Side-chain replacements in a minibinder against NrdR

The target is the transcriptional repressor NrdR.

Target sequence: MECPNCHQNASRVIDSRPSDENRAIRRRRECENCGFRFTTFERIETAPLLVVKNDGTREPFSRKKILHGVMAAGQKRPISSEQFEHLVDQVENKVRKQGVSEISSKKIGQYVMDDLADLDDVAYIRFASIYREFKDMSSFMKTMEDMMAKKEKGN

Starting binder sequence: NYTLSERRRMRRLVKEFVKQQMKFLDDEEDKRELRERLKFLEEVVEDPDVTDDEFMNLIKSIMAELQEKLEAAEAQ

This is the structural model for those sequences.
């Protein structure tokens, strides 16, 4: 590693400790050429996850954006903050398990809708309506029929 | 055959979908007509003399009216 004082590639590690709740290793280093001591942090490199929007533009994946979207869809519904947080955690887990560097906003929306369907019917329809620009009445009718067929609790 | 609970669920879904689609309409008369159709659907849900076919036909009719109004608004 290049020394910040003399710029020679001649340092040794003299101390290593966990830091940042075990997410990094803090290392004290000493230059073998000039004796200058400095600190480095070693972290796991993660590739950025990008969301590809409908217009082809890209933005970083945002948990907060998803959370705000589902909260808007669930406004005035009997859904707790804890239920919203749990739903978003499930969506984020599904997204990151894809192991990709880019994911479409449409795919994220599908994950959200799947989880909302199990949580609240009205929030599900509201979310689908807000984030799906469609005038296709047959698509809604099919969705409603599918929801009626998937009555797992025997209500 | 649909239970009363299933009819109520379908009415909730239809109502919310129509309300969201009405946001793309500009004509207040069109919105008023759709609201009146939704009120009628709400009355029909509780009526035991209405068959499942009649209930579903009413929903399909509301969807057709909605689509026609949305197409008219888009043409402007």
């Amino acid at each position: 590693m290049e020394c910040p004082n003399c710029h020679q590639n001649a340092s040794r590690v003299i101390d290593s400790r966990p830091s940042d709740e075990n997410r990094a290793i803090r290392r004290r280093r000493e230059c073998e050429n000039c004796g200058f001591r400095f600190t480095t942090f070693e972290r796991i490199e993660t590739a950025p996850l990008l969301v590809v929007k409908n217009d082809g533009t890209r933005e970083p994946f945002s948990r907060k954006k998803i959370l705000h979207g589902v909260m808007a869809a669930g406004q005035k519904r009997p859904i707790s903050s804890e239920q919203f947080e749990h739903l978003v955690d499930q969506v984020e887990n599904k997204v990151r398990k894809q192991g990709v560097s880019e994911i479409s906003s449409k795919k994220i929306g599908q994950y959200v809708m799947d989880d909302l369907a199990d949580l609240d019917d009205v929030a599900y329809i509201r979310f689908a309506s807000i984030y799906r620009e469609f005038k296709d009445m047959s698509s809604f009718m099919k969705t409603m029929e599918d929801m009626m067929a998937k009555k797992e609790k025997g209500n | 055959n649909y239970t009363l609970s299933e009819r109520r669920r379908m009415r909730r879904l239809v109502k919310e979908f129509v309300k969201q689609q009405m946001k793309f309409l500009d004509d207040e008369e069109d919105k008023r007509e759709l609201r009146e159709r939704l009120k009628f659907l709400e009355e029909v849900v509780e009526d035991p003399d209405v068959t499942d076919d009649e209930f579903m036909n009413l929903i399909k009719s509301i969807m057709a009216e909605l689509q026609e109004k949305l197409e008219a608004a888009e043409a402007q």

Every structure and every change in binding described here is computed, not measured.

Round 1 changes the binder's Lys60 to Met. With this replacement in place, the binder is predicted to fall far short of the starting design, which remains the current lead. Lys60, on helix 3, only grazes target Met141, and the variant has no reliable bound model. So slight a contact does not explain so large a loss.

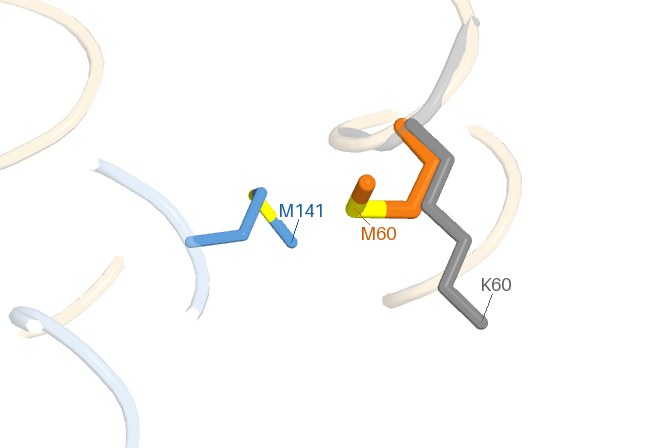
Lys60 to Met laid onto the earlier design's pose, with the old side chain in gray, the new one in orange and target Met141 in blue. Only one of the repeated predictions is pictured each time, with dashes for its possible hydrogen bonds; the text follows the consensus of the predictions, so the two can differ.

Round 2 changes Ile59 to Trp on binder helix 3. The binding outlook is likely negative, and Ile59 stays. Isoleucine rests against target Met141 and Met144, whereas the variant cannot be placed with confidence. The indole ring may be too bulky to fit beside these methionines.

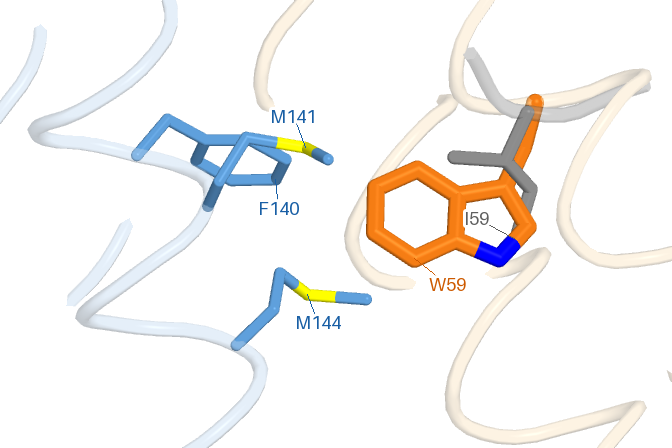
Ile59 to Trp, with target Phe140, Met141 and Met144.

Round 3 changes Phe17 to Ala on binder helix 1. The variant's predicted affinity is far lower than that of the current lead, so it is dropped. Phe17 lies against a hydrophobic cluster of target Phe134, Met137 and Phe140. No dependable complex emerges with alanine, whose methyl group presumably leaves much of that cluster uncovered.

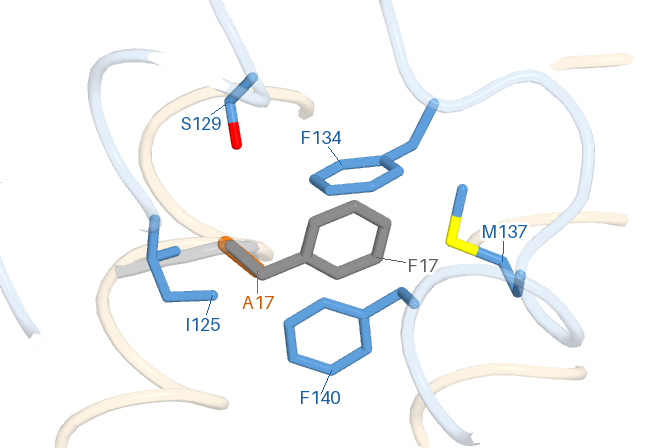
Phe17 to Ala, with target residues including Phe134, Met137 and Phe140.

Round 4 changes Arg9 to Phe and Glu16 to Asp, both on binder helix 1. Where these replacements are made, computed affinity drops sharply, and neither is kept. Arg9 forms a salt bridge with target Asp121, hydrogen-bonds to the backbone of Met147 and touches Met148. Binder Glu16 pairs with target Arg126 while lying along Val122 and Ile125. The variant's placement is uncertain. Phenylalanine cannot form a salt bridge and aspartate has a shorter reach, so either could be responsible.

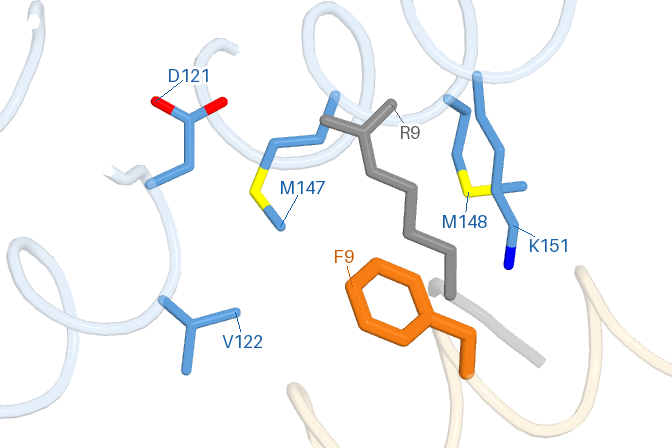
Arg9 to Phe, with target residues including Asp121, Met147 and Met148.

Round 5 changes Gln20 to Phe on binder helix 1. Once it is made, the binder is expected to hold the target about as before, and the current lead stands. Glutamine touches target Arg126 and Ser129, while phenylalanine keeps Ser129 and trades Arg126 for Ile130. The new hydrophobic contact seems to be worth roughly what was given up.

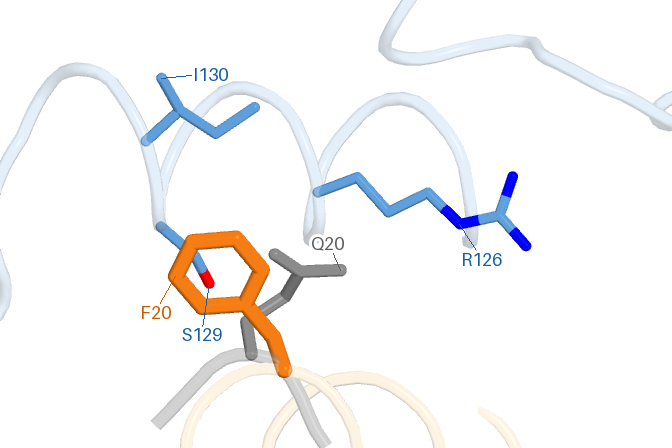
Gln20 to Phe, with target Arg126, Ser129 and Ile130.

Round 6 changes the binder's Phe17 to Ile. Relative to the current lead, the variant is predicted to bind far worse, and Phe17 stays. No credible pose shows isoleucine taking over the contacts with target Phe134, Met137 and Phe140. Together with the alanine result, this suggests that hydrophobicity alone is insufficient and that the ring's reach or flat shape matters.

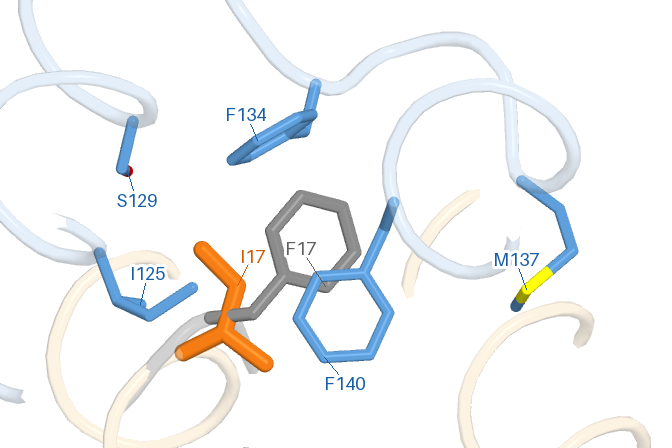
Phe17 to Ile, with target residues including Phe134, Met137 and Phe140.

Round 7 changes Glu6 to Asp on binder helix 1 and Leu66 to Gly on helix 3. With both in place, the modelled binder underperforms the current lead by a wide margin and is set aside. Glu6 normally touches target Met148, and Leu66 covers target Met137, but the variant's contacts are unresolved. Glycine removes a hydrophobic side chain and tends to weaken helices, a plausible cause that cannot be separated from the shortening at position 6.

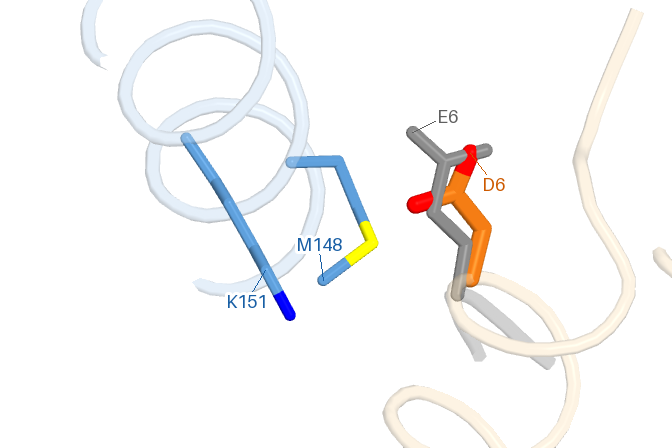
Glu6 to Asp, with target Met148 and Lys151.

Round 8 changes Leu13 to Ile on binder helix 1 and Met63 to Tyr on helix 3. The computed binding outlook is strongly negative, and the pair is not carried forward. Leu13 sits among target Asp121, Ile125, Met144 and Met147, while Met63 meets target Met137, Phe140 and Met141. The variant finds no convincing bound arrangement. Either the altered branching at 13 or the large, polar-tipped ring at 63 could disturb this packing.

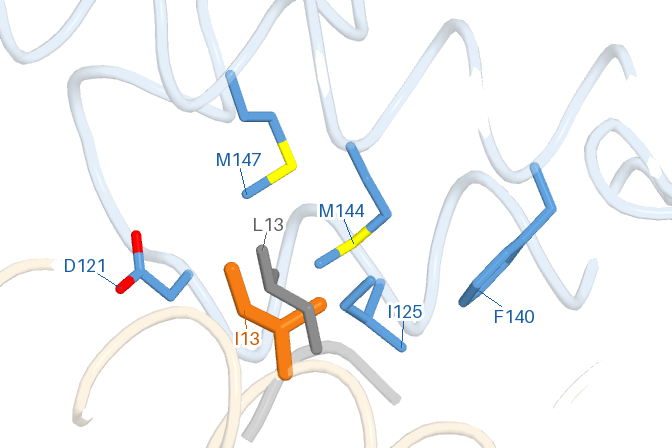
Leu13 to Ile, with target Asp121, Ile125, Phe140, Met144 and Met147.

Round 9 changes the binder's Glu16 to Lys. Predicted affinity is much lower than for the current lead, so Glu16 stays. Although the new pose is unreliable, the charge reversal offers a likely reason: it removes the salt bridge to target Arg126 and would put two positive groups side by side.

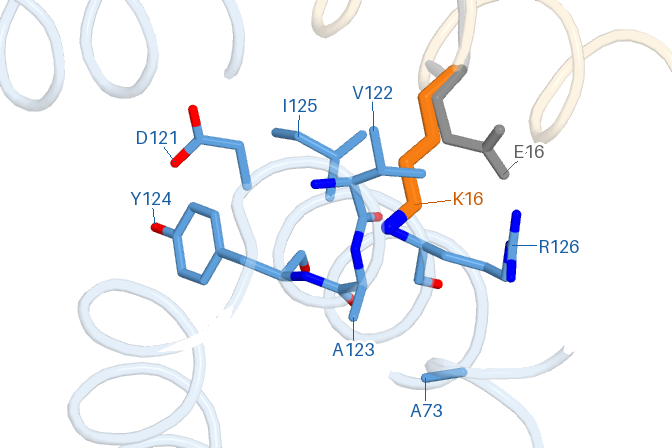
Glu16 to Lys laid onto the earlier design's pose, with target residues including Val122, Ile125 and Arg126.

Round 10 changes the binder's Glu16 to Trp and Ile59 to Leu. Where both are made, modelled affinity falls, and neither is retained. Tryptophan cannot replace the charge pairing with target Arg126, and leucine may fit differently against target Met141 and Met144. With two changes and no trustworthy complex, the loss cannot be assigned to either.

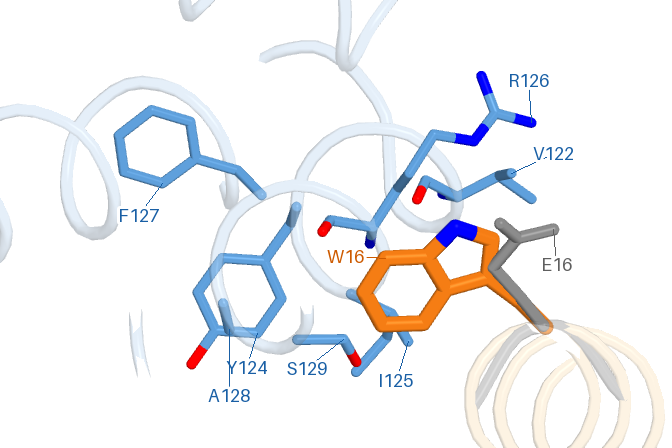
Glu16 to Trp laid onto the earlier design's pose, with target residues including Val122, Ile125 and Arg126.

Round 11 changes Met63 to Leu and Glu74 to Ala, both on binder helix 3. Once they are made, the binder is predicted to grip the target more tightly, and this variant becomes the current lead. Leu63 keeps methionine's contacts with target Met137, Phe140 and Met141, and binder Lys60 now settles against Met141 too. Position 74 has no lasting target contact before or after. The less flexible leucine may fit the patch more snugly, while alanine may stabilize the helix, so the gain belongs to the pair.

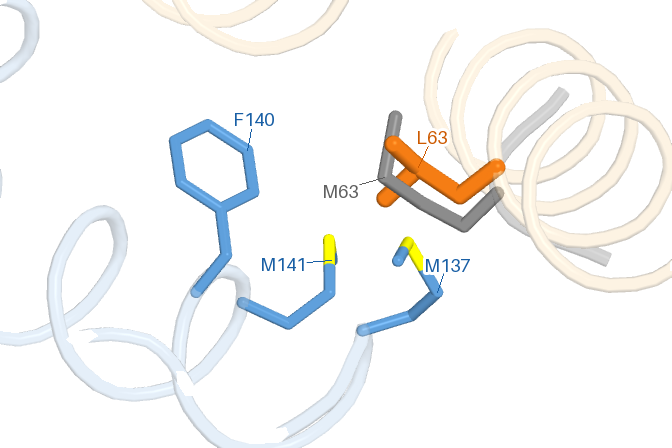
Met63 to Leu, with target Met137, Phe140 and Met141.

Round 12 changes the binder's Glu6 to Leu. Relative to the current lead, it is expected to bind worse, and Glu6 stays. Leucine touches target Met148 as glutamate does, but binder Arg9 loses its own contact with that methionine. The more hydrophobic side chain apparently gains too little to offset the effect on its neighbor.

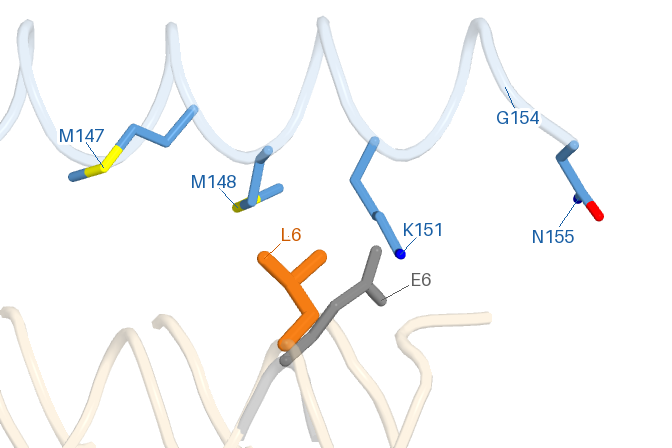
Glu6 to Leu, with target residues including Met147, Met148 and Lys151.

Round 13 changes Glu71 to Asp on binder helix 3. With aspartate in place, the binder roughly matches the current lead in predicted binding, and the replacement is not kept. Neither side chain engages the target steadily and the charge is unchanged, which fits a neutral result.

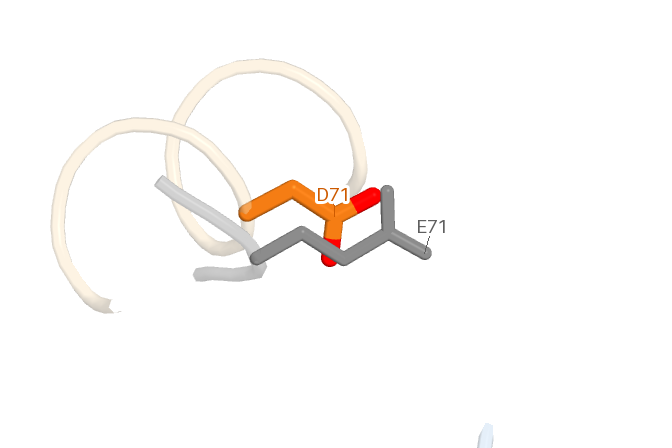
Glu71 to Asp, with no target residue close enough to be drawn.

Round 14 changes the binder's Leu13 to Lys and Leu63 to Ile. The predicted binding outlook is very poor compared with the current lead, which stands. The variant has no well-defined pose. Lysine might reach target Asp121, but it would also bring a charge among Ile125, Met144 and Met147. Isoleucine at 63 could meanwhile fit less well against target Met137, Phe140 and Met141, and the two effects are not separated.

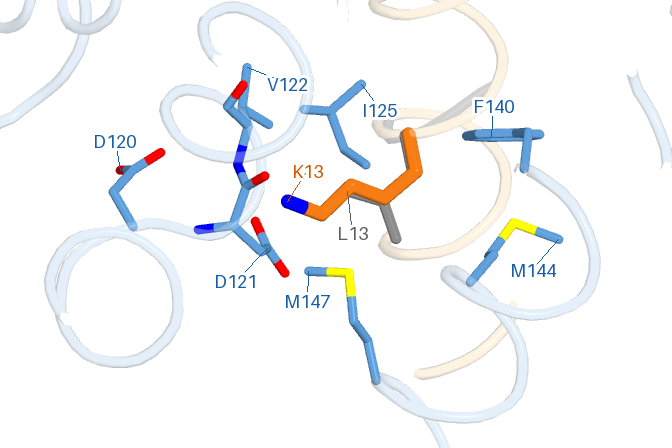
Leu13 to Lys laid onto the earlier design's pose, with target residues including Asp121, Ile125, Met144 and Met147.

Round 15 changes the binder's Leu13 to Ile alone. Its computed affinity is higher than that of the current lead, which it replaces. Ile13 keeps target Asp121, Ile125, Met144 and Met147 and adds Phe140. Nearby, binder Arg9 gains a hydrogen bond to the backbone of target Lys150 and a contact with Glu152, while binder Arg12 forms a salt bridge with that glutamate. The different branching may seat helix 1 better against the hydrophobic patch and the adjoining loop. This points to Tyr63 as the likelier problem in round 8, although the background sequence differs.

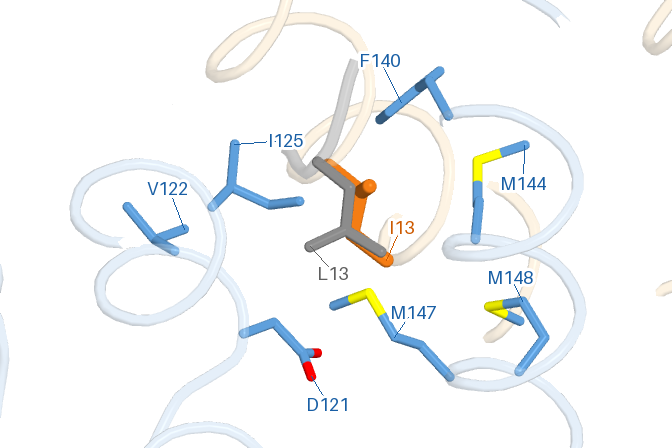
Leu13 to Ile, with target residues including Ile125, Phe140, Met144 and Met147.

Round 16 changes the binder's Leu63 to Phe. Where this replacement is made, predicted affinity falls steeply, so Leu63 stays. Leucine's fit against target Met137, Phe140 and Met141 gives way to an uncertain pose. A rigid aromatic ring is probably too large here, consistent with the earlier tyrosine variant.

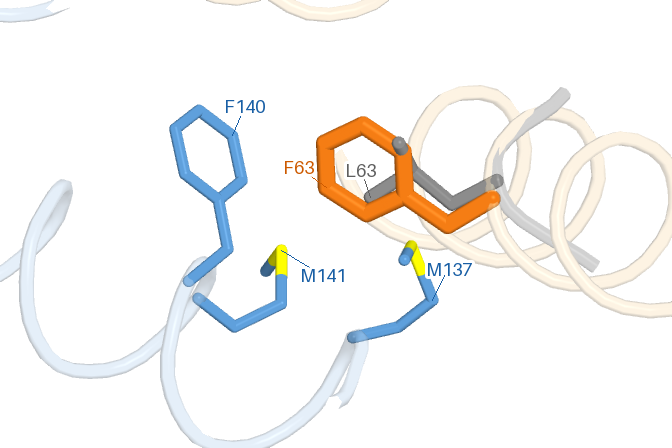
Leu63 to Phe, with target Met137, Phe140 and Met141.

Round 17 changes the binder's Gln20 to Tyr and Leu63 to Ala. Once both are made, the binder is expected to hold the target far more loosely, and both are dropped. No reliable model shows whether tyrosine preserves the contacts with target Arg126 and Ser129. Since position 20 tolerates phenylalanine, the likelier cause is that alanine is too small to cover target Met137, Phe140 and Met141, though it is not tested alone.

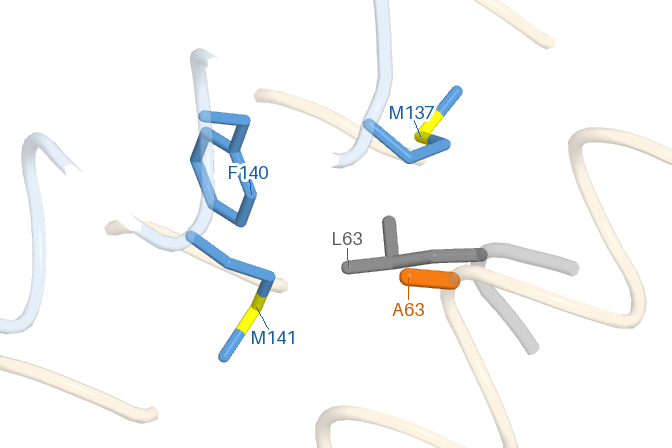
Leu63 to Ala, with target Met137, Phe140 and Met141.

Round 18 changes Phe40 to Glu on binder helix 2. Relative to the current lead, the variant is predicted to bind better, and it is carried forward. Neither residue makes a sustained contact with the target, so the contacts do not explain the gain. An indirect effect on the binder's fold or overall charge is possible.

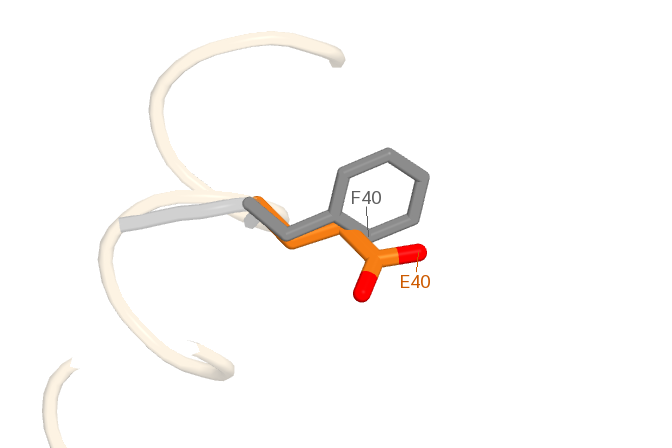
Phe40 to Glu, with no target residue close enough to be drawn.

The best design overall is the round 18 variant, which carries Leu13 to Ile, Phe40 to Glu, Met63 to Leu and Glu74 to Ala. Its predicted binding is far better than that of the starting design, and its interface is modelled with confidence.

Final binder sequence: NYTLSERRRMRRIVKEFVKQQMKFLDDEEDKRELRERLKELEEVVEDPDVTDDEFMNLIKSILAELQEKLEAAAAQ

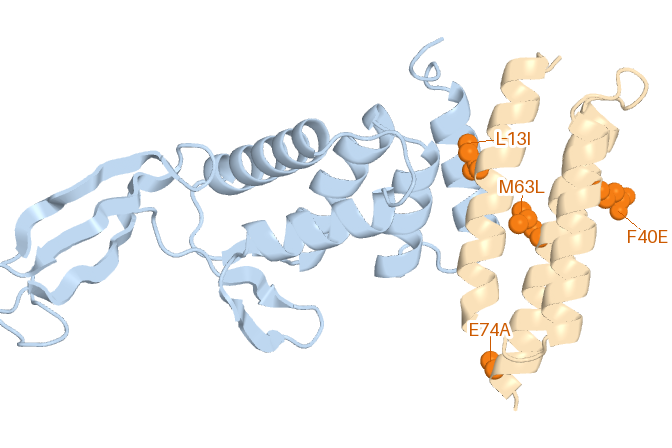
The whole final complex, with the target in pale blue, the binder in pale orange and the side chains that differ from the start as orange spheres.

The predictions favor a binder whose helices 1 and 3 cover the target's methionine-rich surface around Phe140 with closely fitted hydrophobic side chains. On the binder, that means phenylalanine at 17, isoleucine at 13 and a medium-sized residue such as leucine at 63, supported by Met10, Val14 and Leu66. Around this core they favor complementary charges, with binder Glu16 facing target Arg126, binder Arg9 facing target Asp121 and binder Arg12 facing target Glu152. They also favor keeping the binder's Glu6 and Lys60, and placing glutamate at 40, away from the interface. Positions 20 and 71 show some tolerance. The changes to avoid, by these predictions, are shrinking Phe17, reversing the charge at 16 and putting aromatic bulk at 59 or 63. Paired replacements also argue, less firmly, against a charge at 13 and very small residues at 63 or 66.